# Fitting a nanobody to ribosomal protein uL18

A glutamate sits on a helix of bacterial uL18, a protein of the large ribosomal subunit, with lysines, a leucine and small alanines around it. A binder that covers this site has to handle a negative charge and a greasy patch side by side.

The target sequence: MSKSSDKKIRFERRRNRSRRQNRFHAERYRLVISRSLKNISAQIIDDLQGSTLVSASTLDKNLQNKLKKAASKINQSKLVGEALAAKAKVKDIEKVVFDRNGLPYHGRVKALADGARAGGLVF

The starting nanobody: EVQLVESGGGLVQAGGSLRLSCAASGSTSNIFHIGWYRQAPGKQRVVVASILFETIILYSNSVKGRFTISRDNAKNTVYLQMNSLKPEDTAVYYCWLRDYNYRDYWGQGTQVTVSS

Structure prediction before any mutation:
Amino acid sequence: MSKSSDKKIRFERRRNRSRRQNRFHAERYRLVISRSLKNISAQIIDDLQGSTLVSASTLDKNLQNKLKKAASKINQSKLVGEALAAKAKVKDIEKVVFDRNGLPYHGRVKALADGARAGGLVF
Amino acid sequence: EVQLVESGGGLVQAGGSLRLSCAASGSTSNIFHIGWYRQAPGKQRVVVASILFETIILYSNSVKGRFTISRDNAKNTVYLQMNSLKPEDTAVYYCWLRDYNYRDYWGQGTQVTVSS
């Protein structure tokens, strides 16, 4: 087995532990972040029903005019967080459990979290 | 560049009401989040109420049901109606705007003092 395969297995174990620790919270839905090279997204998930309640992404057509006004990927990530929080407010969702999905808490991941808090989500 | 002028602060007895106003001048087309912060003596400046993306209204738990944020787009003015005031509402109140480049614009602040 290659070093690349071992690293992949260890990373996947970290992601699975994060999911186990954050799933099925007694009182809160779960905010999950996904990041690729070019894009970042987040969802608020009801783990009991297995459904996504709200989502926001740098790929959202409805956000493109707002995203164009932001100068950086960090600021775009903050705006995605604020948009997620706005959608959550419409559904009366305020408190969530933040799931980093195995990603480090800095850069675009931290920026999305900061924007979500600025938009009124508590975690 | 945006300039903010606050008014409406003062001294009021507990249970009373005040209405704060914040007139914005300059270009506001790049603003997505507007609101009011307050800073009590010896405390950090904290959000009181805000309007996000023109339609989503947010309140801190300490003011829900007592304070109402609103705006008049024709006058480029943001309001904070403060009812049922309590001594713990005593603070300097700041008008605040944030643009899409995450630059913050602050007013000079207006003192609100609530006596028992």
């Amino acid at each position: 087995m290659s070093k690349s395969s071992d690293k992949k297995i260890r990373f996947e174990r970290r992601r699975n532990r994060s999911r186990r620790q954050n799933r099925f919270h007694a009182e809160r839905y779960r905010l999950v972040i996904s990041r690729s090279l070019k894009n970042i997204s987040a969802q608020i998930i009801d783990d009991l029903q297995g459904s996504t309640l709200v989502s926001a992404s740098t790929l959202d057509k409805n956000l493109q005019n707002k995203l164009k006004k932001a100068a950086s990927k960090i600021n775009q990530s903050k705006l995605v967080g604020e948009a997620l929080a706005a959608k959550a407010k419409v559904k009366d969702i305020e408190k969530v459990v933040f799931d980093r999905n195995g990603l480090p808490y800095h850069g675009r991941v931290k920026a999305l979290a900061d924007g979500a808090r600025a938009g009124g989500l508590v975690f | 560049e945006v300039q903010l002028v606050e008014s409406g602060g003062g001294l009021v007895q507990a249970g009373g009401s005040l209405r704060l106003s914040c007139a914005a001048s300059g270009s506001t087309s790049n603003i997505f989040h507007i609101g009011w912060y307050r800073q009590a003596p010896g405390k950090q400046r904290v959000v009181v109420a805000s309007i996000l993306f023109e339609t989503i209204i947010l309140y801190s738990n300490s003011v829900k049901g007592r304070f109402t944020i609103s705006r008049d787009n024709a006058k480029n003015t943001v309001y904070l109606q403060m009812n049922s005031l309590k001594p713990e509402d005593t603070a300097v109140y700041y008008c605040w705007l944030r643009d899409y480049n995450y630059r913050d614009y602050w007013g000079q602040g207006t003192q609100v003092t609530v006596s028992s």

Numbering runs sequentially along each chain rather than following an antibody scheme. Every structure and binding outcome here is computed, not measured. A script picks the mutations, and each variant is built on and compared with the best design so far, the incumbent.

That glutamate is the target's Glu82. At the start, the nanobody meets it with Phe32 from CDR1, Leu52 and Phe53 from CDR2, and Tyr102 from CDR3.

## CDR1 and the patch around Leu79

The first variant is Asn30Tyr/Phe32Lys. The binder's Asn30 only grazes the target's Lys69, while Phe32 rests on Leu79 and Glu82. The computed result is much weaker binding, and the model cannot place the variant reliably. A lysine might seem a natural partner for Glu82, but it probably covers Leu79 poorly. With two mutations at once, neither can take the blame alone.

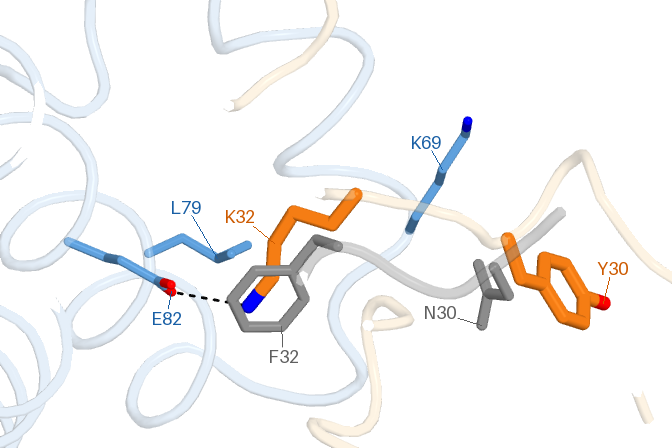
Asn30Tyr/Phe32Lys near the target's Lys69, Leu79 and Glu82, with old side chains in gray, new ones in orange and target residues in blue. These views use one predicted model apiece and draw its polar contacts as dashes; only those that persist from model to model count as bonds in the text.

## CDR2 along the helix

Phe53Leu shrinks a CDR2 side chain that lies against the target's Lys66, Glu82 and Ala83. Next to the incumbent, this variant is predicted to bind worse. There is no trustworthy pose to inspect, but leucine plausibly fills less of the space than a flat ring does.

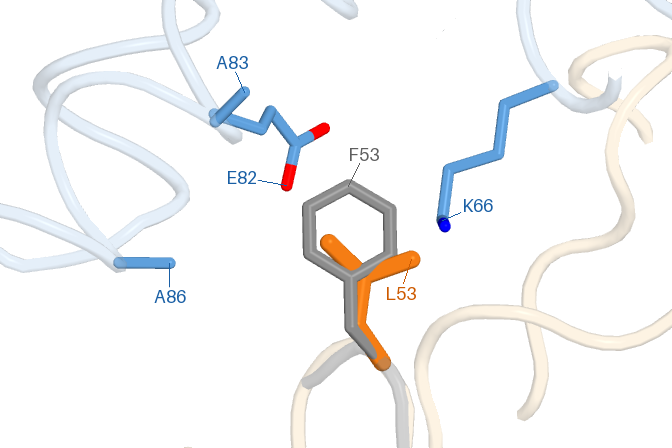
Phe53Leu laid onto the earlier design's pose, with the target's Lys66, Glu82, Ala83 and Ala86.

Leu58Tyr/Arg98Lys changes two loops. In CDR2, Leu58 contacts the target's Lys89 and Gly119, and in CDR3, Arg98 just brushes Glu82 and Ala118. Predicted affinity drops sharply. The pose is uncertain, and the two mutations' effects cannot be separated.

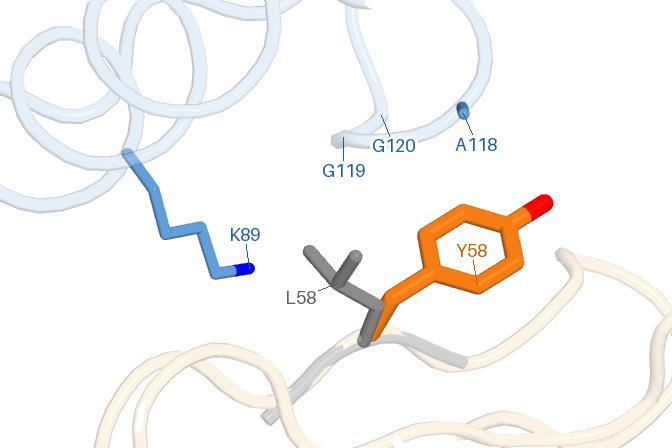
Leu58Tyr laid onto the earlier design's pose, near the target's Lys89, Ala118, Gly119 and Gly120.

Leu52Phe puts a ring where the binder's leucine leans on Glu82. Grafting it onto the incumbent loosens the predicted grip. No dependable pose emerges, so contacts cannot explain the loss.

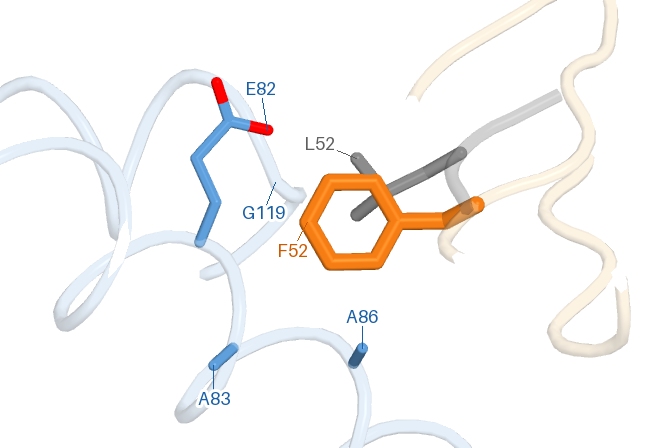
Leu52Phe beside the target's Glu82, Ala83, Ala86 and Gly119.

Leu52Lys places a positive charge at that same contact with Glu82. Binding is computed to be weaker. The lysine does form a salt bridge with the glutamate, but the binder's Ile56 leaves the target's Lys89, and Leu58 leaves Gly119. The new charge pair apparently fails to repay the lost packing and the cost of drawing charged groups out of water.

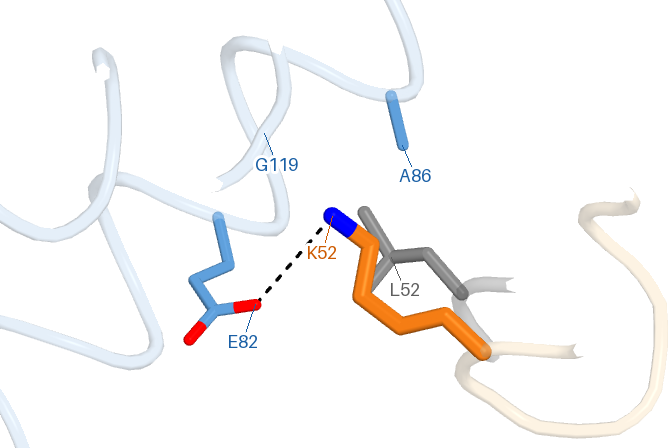
Leu52Lys with the target's Glu82, Ala86 and Gly119.

Phe53Ile swaps the ring on the target's Lys66, Glu82 and Ala83 for a side chain that branches close to the backbone. The model has it binding far worse than the incumbent and finds no convincing pose. Since leucine also falls short, being hydrophobic seems insufficient here, and shape probably matters.

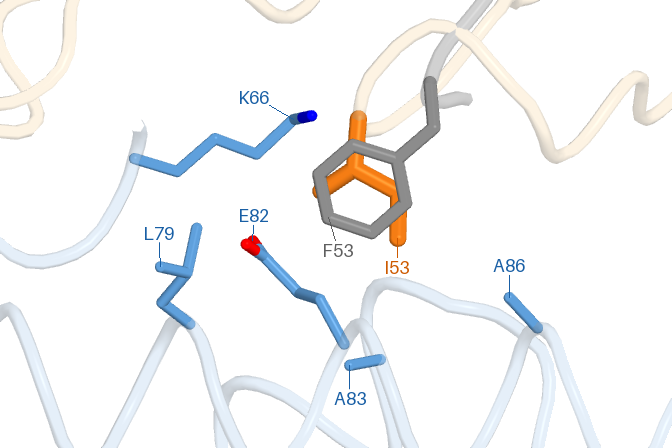
Phe53Ile among the target's Lys66, Leu79, Glu82, Ala83 and Ala86.

Asn30Arg/Phe53Leu again replaces that ring, this time also lengthening the CDR1 residue that skims the target's Lys69. Predicted affinity goes down. The nanobody shifts, with Arg30 hydrogen bonding to the backbone of Lys69 and Leu53 settling on Leu63 and Lys66. The binder's Glu54 and Leu58 find new packing, but the Ile56 contact with Lys89 and the Leu58 contact with Gly119 disappear, as does the hydrogen bond from the binder's Asn101 to the backbone of Ala71. Whatever the arginine offers, it does not lift a leucine design back to the incumbent's level.

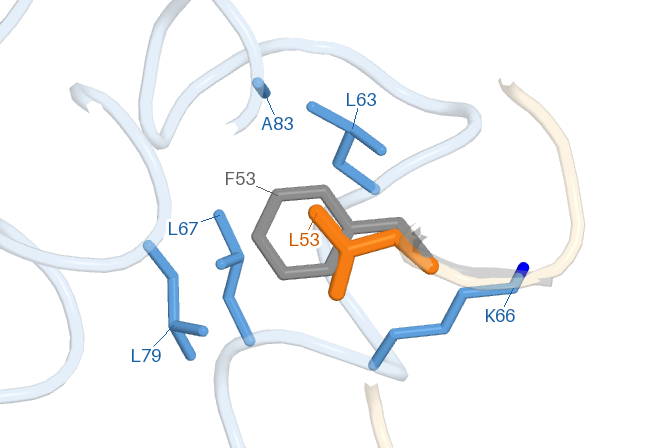
Phe53Leu, with the old binder laid onto the new pose, near the target's Leu63, Lys66, Leu67, Leu79 and Ala83.

Leu52Gln trades the leucine against Glu82 for a neutral, polar side chain. This mutation greatly loosens the modelled grip and leaves the pose unresolved. One reading is that glutamine gives up nonpolar surface without gaining the charge pair that lysine makes.

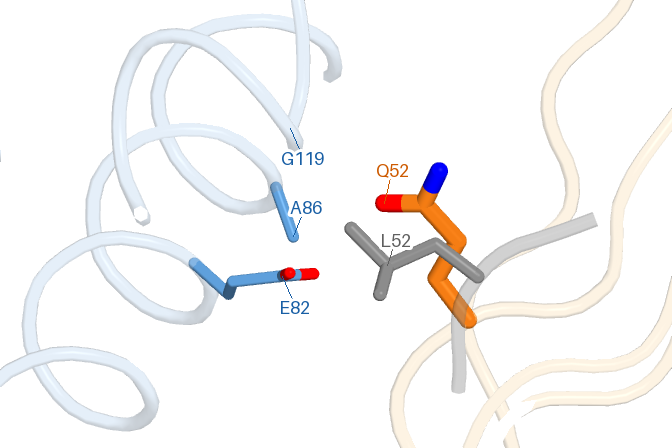
Leu52Gln facing the target's Glu82, Ala86 and Gly119.

## The side chains around Glu82

Leu52Ile/Tyr102Phe changes two of the glutamate's neighbors. Leu52 packs against it, while Tyr102 in CDR3 hydrogen bonds to it and lies across the target's Asn75, Lys78 and Leu79. The calculation gives tighter binding, so this variant becomes the incumbent.

Ile52 touches both Glu82 and Ala86, and Phe102 covers Lys78, Leu79 and Glu82. With the tyrosine hydroxyl gone, the glutamate takes new partners: a hydrogen bond from the binder's His33 and a salt bridge from Arg98. That exchange may outweigh the packing that Phe53, Ile56 and Leu58 lose, although this variant alone cannot divide the credit between its mutations.

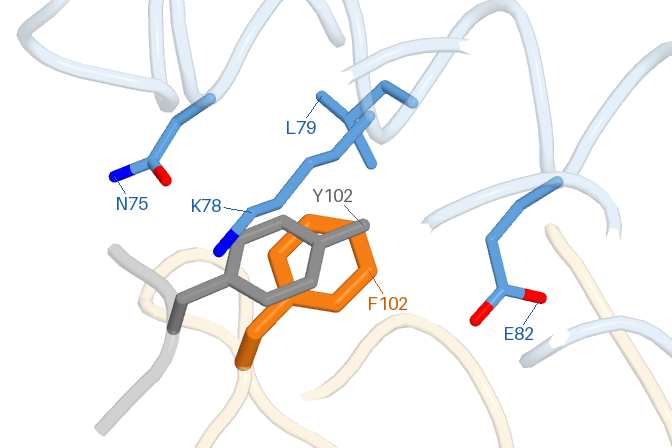
Tyr102Phe against the target's Asn75, Lys78, Leu79 and Glu82.

Arg98Lys, on its own this time, alters the CDR3 residue now paired with Glu82. It is expected to bind worse than the incumbent. Lysine keeps the salt bridge, but Ile52 moves off Glu82 and Ala86 toward Gly119, while Ile56 and Leu58 regain their starting contacts. Charge is apparently only part of the job, and arginine's longer reach and broad tip may hold a better arrangement.

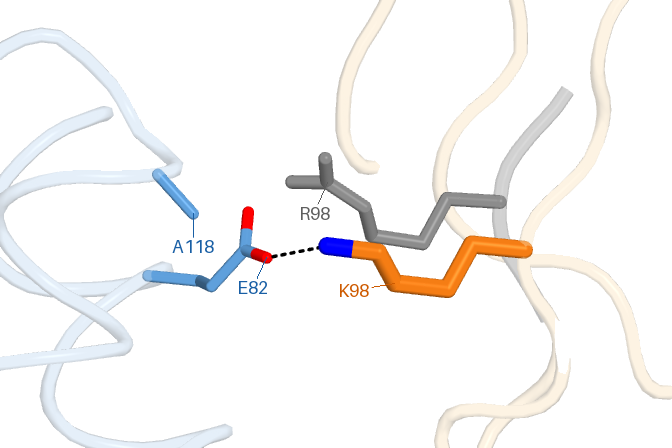
Arg98Lys near the target's Glu82 and Ala118.

Phe102Tyr restores the hydroxyl to the ring lying on the target's Lys78, Leu79 and Glu82, leaving Ile52 in place. Predicted affinity falls steeply. The tyrosine recovers its hydrogen bond to Glu82, but Arg98 loses its salt bridge and Ile52 again slides toward Gly119.

This isolates position 102: alongside Ile52, phenylalanine is strongly preferred. The hydroxyl seems to compete with Arg98 for the glutamate, so an added hydrogen bond can cost a more valuable interaction.

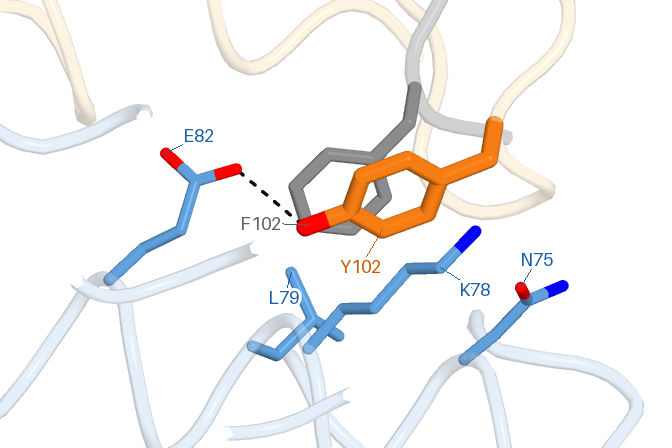
Phe102Tyr with the target's Asn75, Lys78, Leu79 and Glu82.

Arg98Asn replaces the binder's salt bridge partner for Glu82 with a short, uncharged amide. The predicted grip becomes much looser. The model offers no reliable pose, but the result fits a need for both length and positive charge.

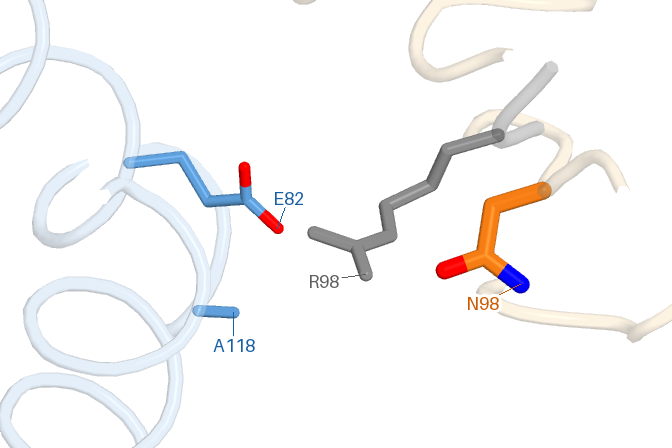
Arg98Asn beside the target's Glu82 and Ala118.

## The edges of the site, from Leu63 to Lys89

Phe53Trp/Asn101Lys enlarges two side chains. In the incumbent, Phe53 nestles among the target's Leu63, Lys66, Leu79 and Ala83, while Asn101 in CDR3 is only lightly in touch with Asn75. Computed binding is far weaker, with no settled pose. Tryptophan may be too bulky, or the lysine may be repelled by this lysine-rich surface, and the pair leaves both possibilities open.

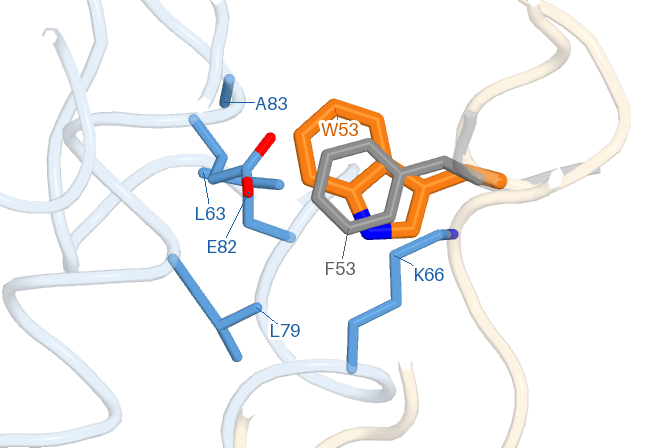
Phe53Trp laid onto the earlier design's pose, among the target's Leu63, Lys66, Leu79, Glu82 and Ala83.

Ile52Tyr brings an aromatic side chain to the position touching the target's Glu82 and Ala86. The variant is predicted to bind better than the incumbent and takes its place. Tyr52 rests on Ala86. The binder's Phe53 trades its packing on Lys66 for a backbone hydrogen bond to it and touches Glu82 again. Ile56 reaches the target's Lys87, while His33 loses its bond to Glu82.

The gain may come from the way CDR2 resettles. Ring size alone is a poor explanation, given the predicted loss with phenylalanine here. That variant still carried Tyr102, however, so the difference could lie in the background or in the hydroxyl at 52.

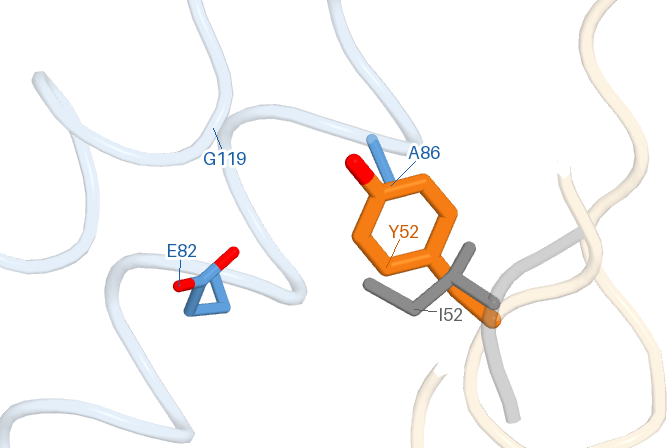
Ile52Tyr near the target's Glu82, Ala86 and Gly119.

Phe32Arg puts a positive charge in place of the CDR1 ring on the target's Leu79 and Glu82. Modelled affinity drops a long way, and no clear pose is found. Glu82 already has Arg98 as a partner, and Leu79 probably needs the nonpolar cover. This single mutation also suggests that losing Phe32 contributed to the result for Asn30Tyr/Phe32Lys.

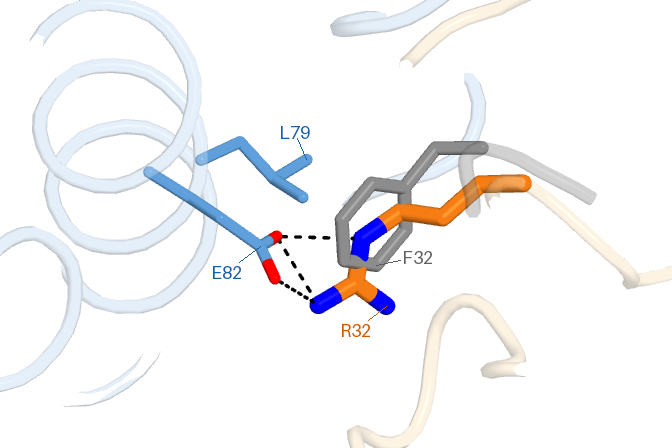
Phe32Arg beside the target's Leu79 and Glu82.

Leu58Trp enlarges the CDR2 residue that now touches the target's Ala86, Lys89 and Val90. Adding it tightens the predicted grip, and the mutation is kept. Trp58 packs only on Lys89, whose long carbon chain suits a broad ring. Tyr52 now lies against the target's Gly119 and hydrogen bonds to its backbone, and His33 regains Glu82.

These gains seem to outweigh the loss of Phe53's backbone bond to Lys66, Ile56's contact with Lys87 and Phe102's contact with Asn75. The earlier Leu58Tyr came with Arg98Lys in a different background, so it does not show that rings are unwelcome here.

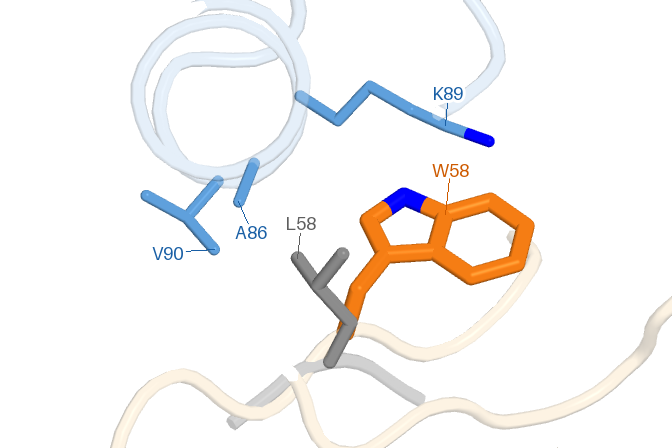
Leu58Trp with the target's Ala86, Lys89 and Val90.

## The assembled interface

The best design overall carries Leu52Tyr/Leu58Trp/Tyr102Phe. It is predicted to bind far better than the starting nanobody, and its modelled interface is a confident one.

Its sequence: EVQLVESGGGLVQAGGSLRLSCAASGSTSNIFHIGWYRQAPGKQRVVVASIYFETIIWYSNSVKGRFTISRDNAKNTVYLQMNSLKPEDTAVYYCWLRDYNFRDYWGQGTQVTVSS

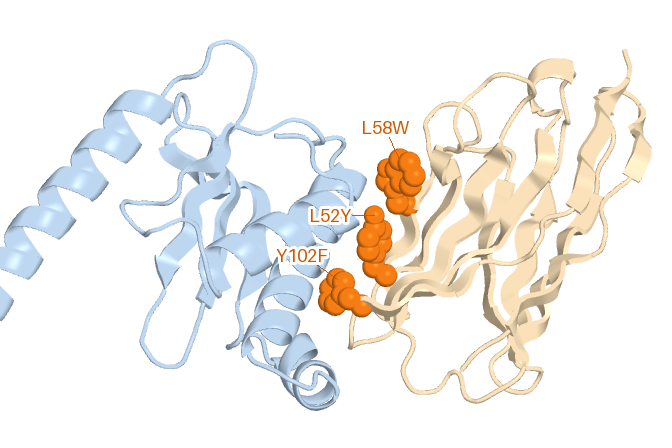
The whole final complex, with the target in pale blue, the binder in pale orange and the side chains that differ from the start as orange spheres.

## What uL18 wants from a binder

The predictions favor giving the target's Glu82 a long, positive partner and surrounding the pair with rings. Arginine is the preferred partner at binder position 98, where it also hydrogen bonds to the backbone of the target's Ala118, and His33 adds a hydrogen bond to the glutamate. Phenylalanines at 32, 53 and 102 cover the target's Leu79, with Phe53 also filling the space by Leu63, Lys66 and Ala83. Toward the other end of the site, the model prefers tyrosine at 52, against Ala86 and Gly119, and tryptophan at 58, against Lys89.

Other contacts support the modelled interface without having been tested individually. The binder's Tyr100 lies on Lys66, Lys69 and Leu79, its Asn101 bonds to Ala71 and Asn75, and its framework Lys64 pairs with Asp92.

The predictions argue against a positive charge at 32, lysine or glutamine at 52, leucine or isoleucine at 53, and a shorter side chain at 98. They also disfavor a hydroxyl at 102, which appears to displace the arginine. On this surface, a new bond to Glu82 looks worthwhile only if the surrounding packing and the Arg98 salt bridge can be kept with it.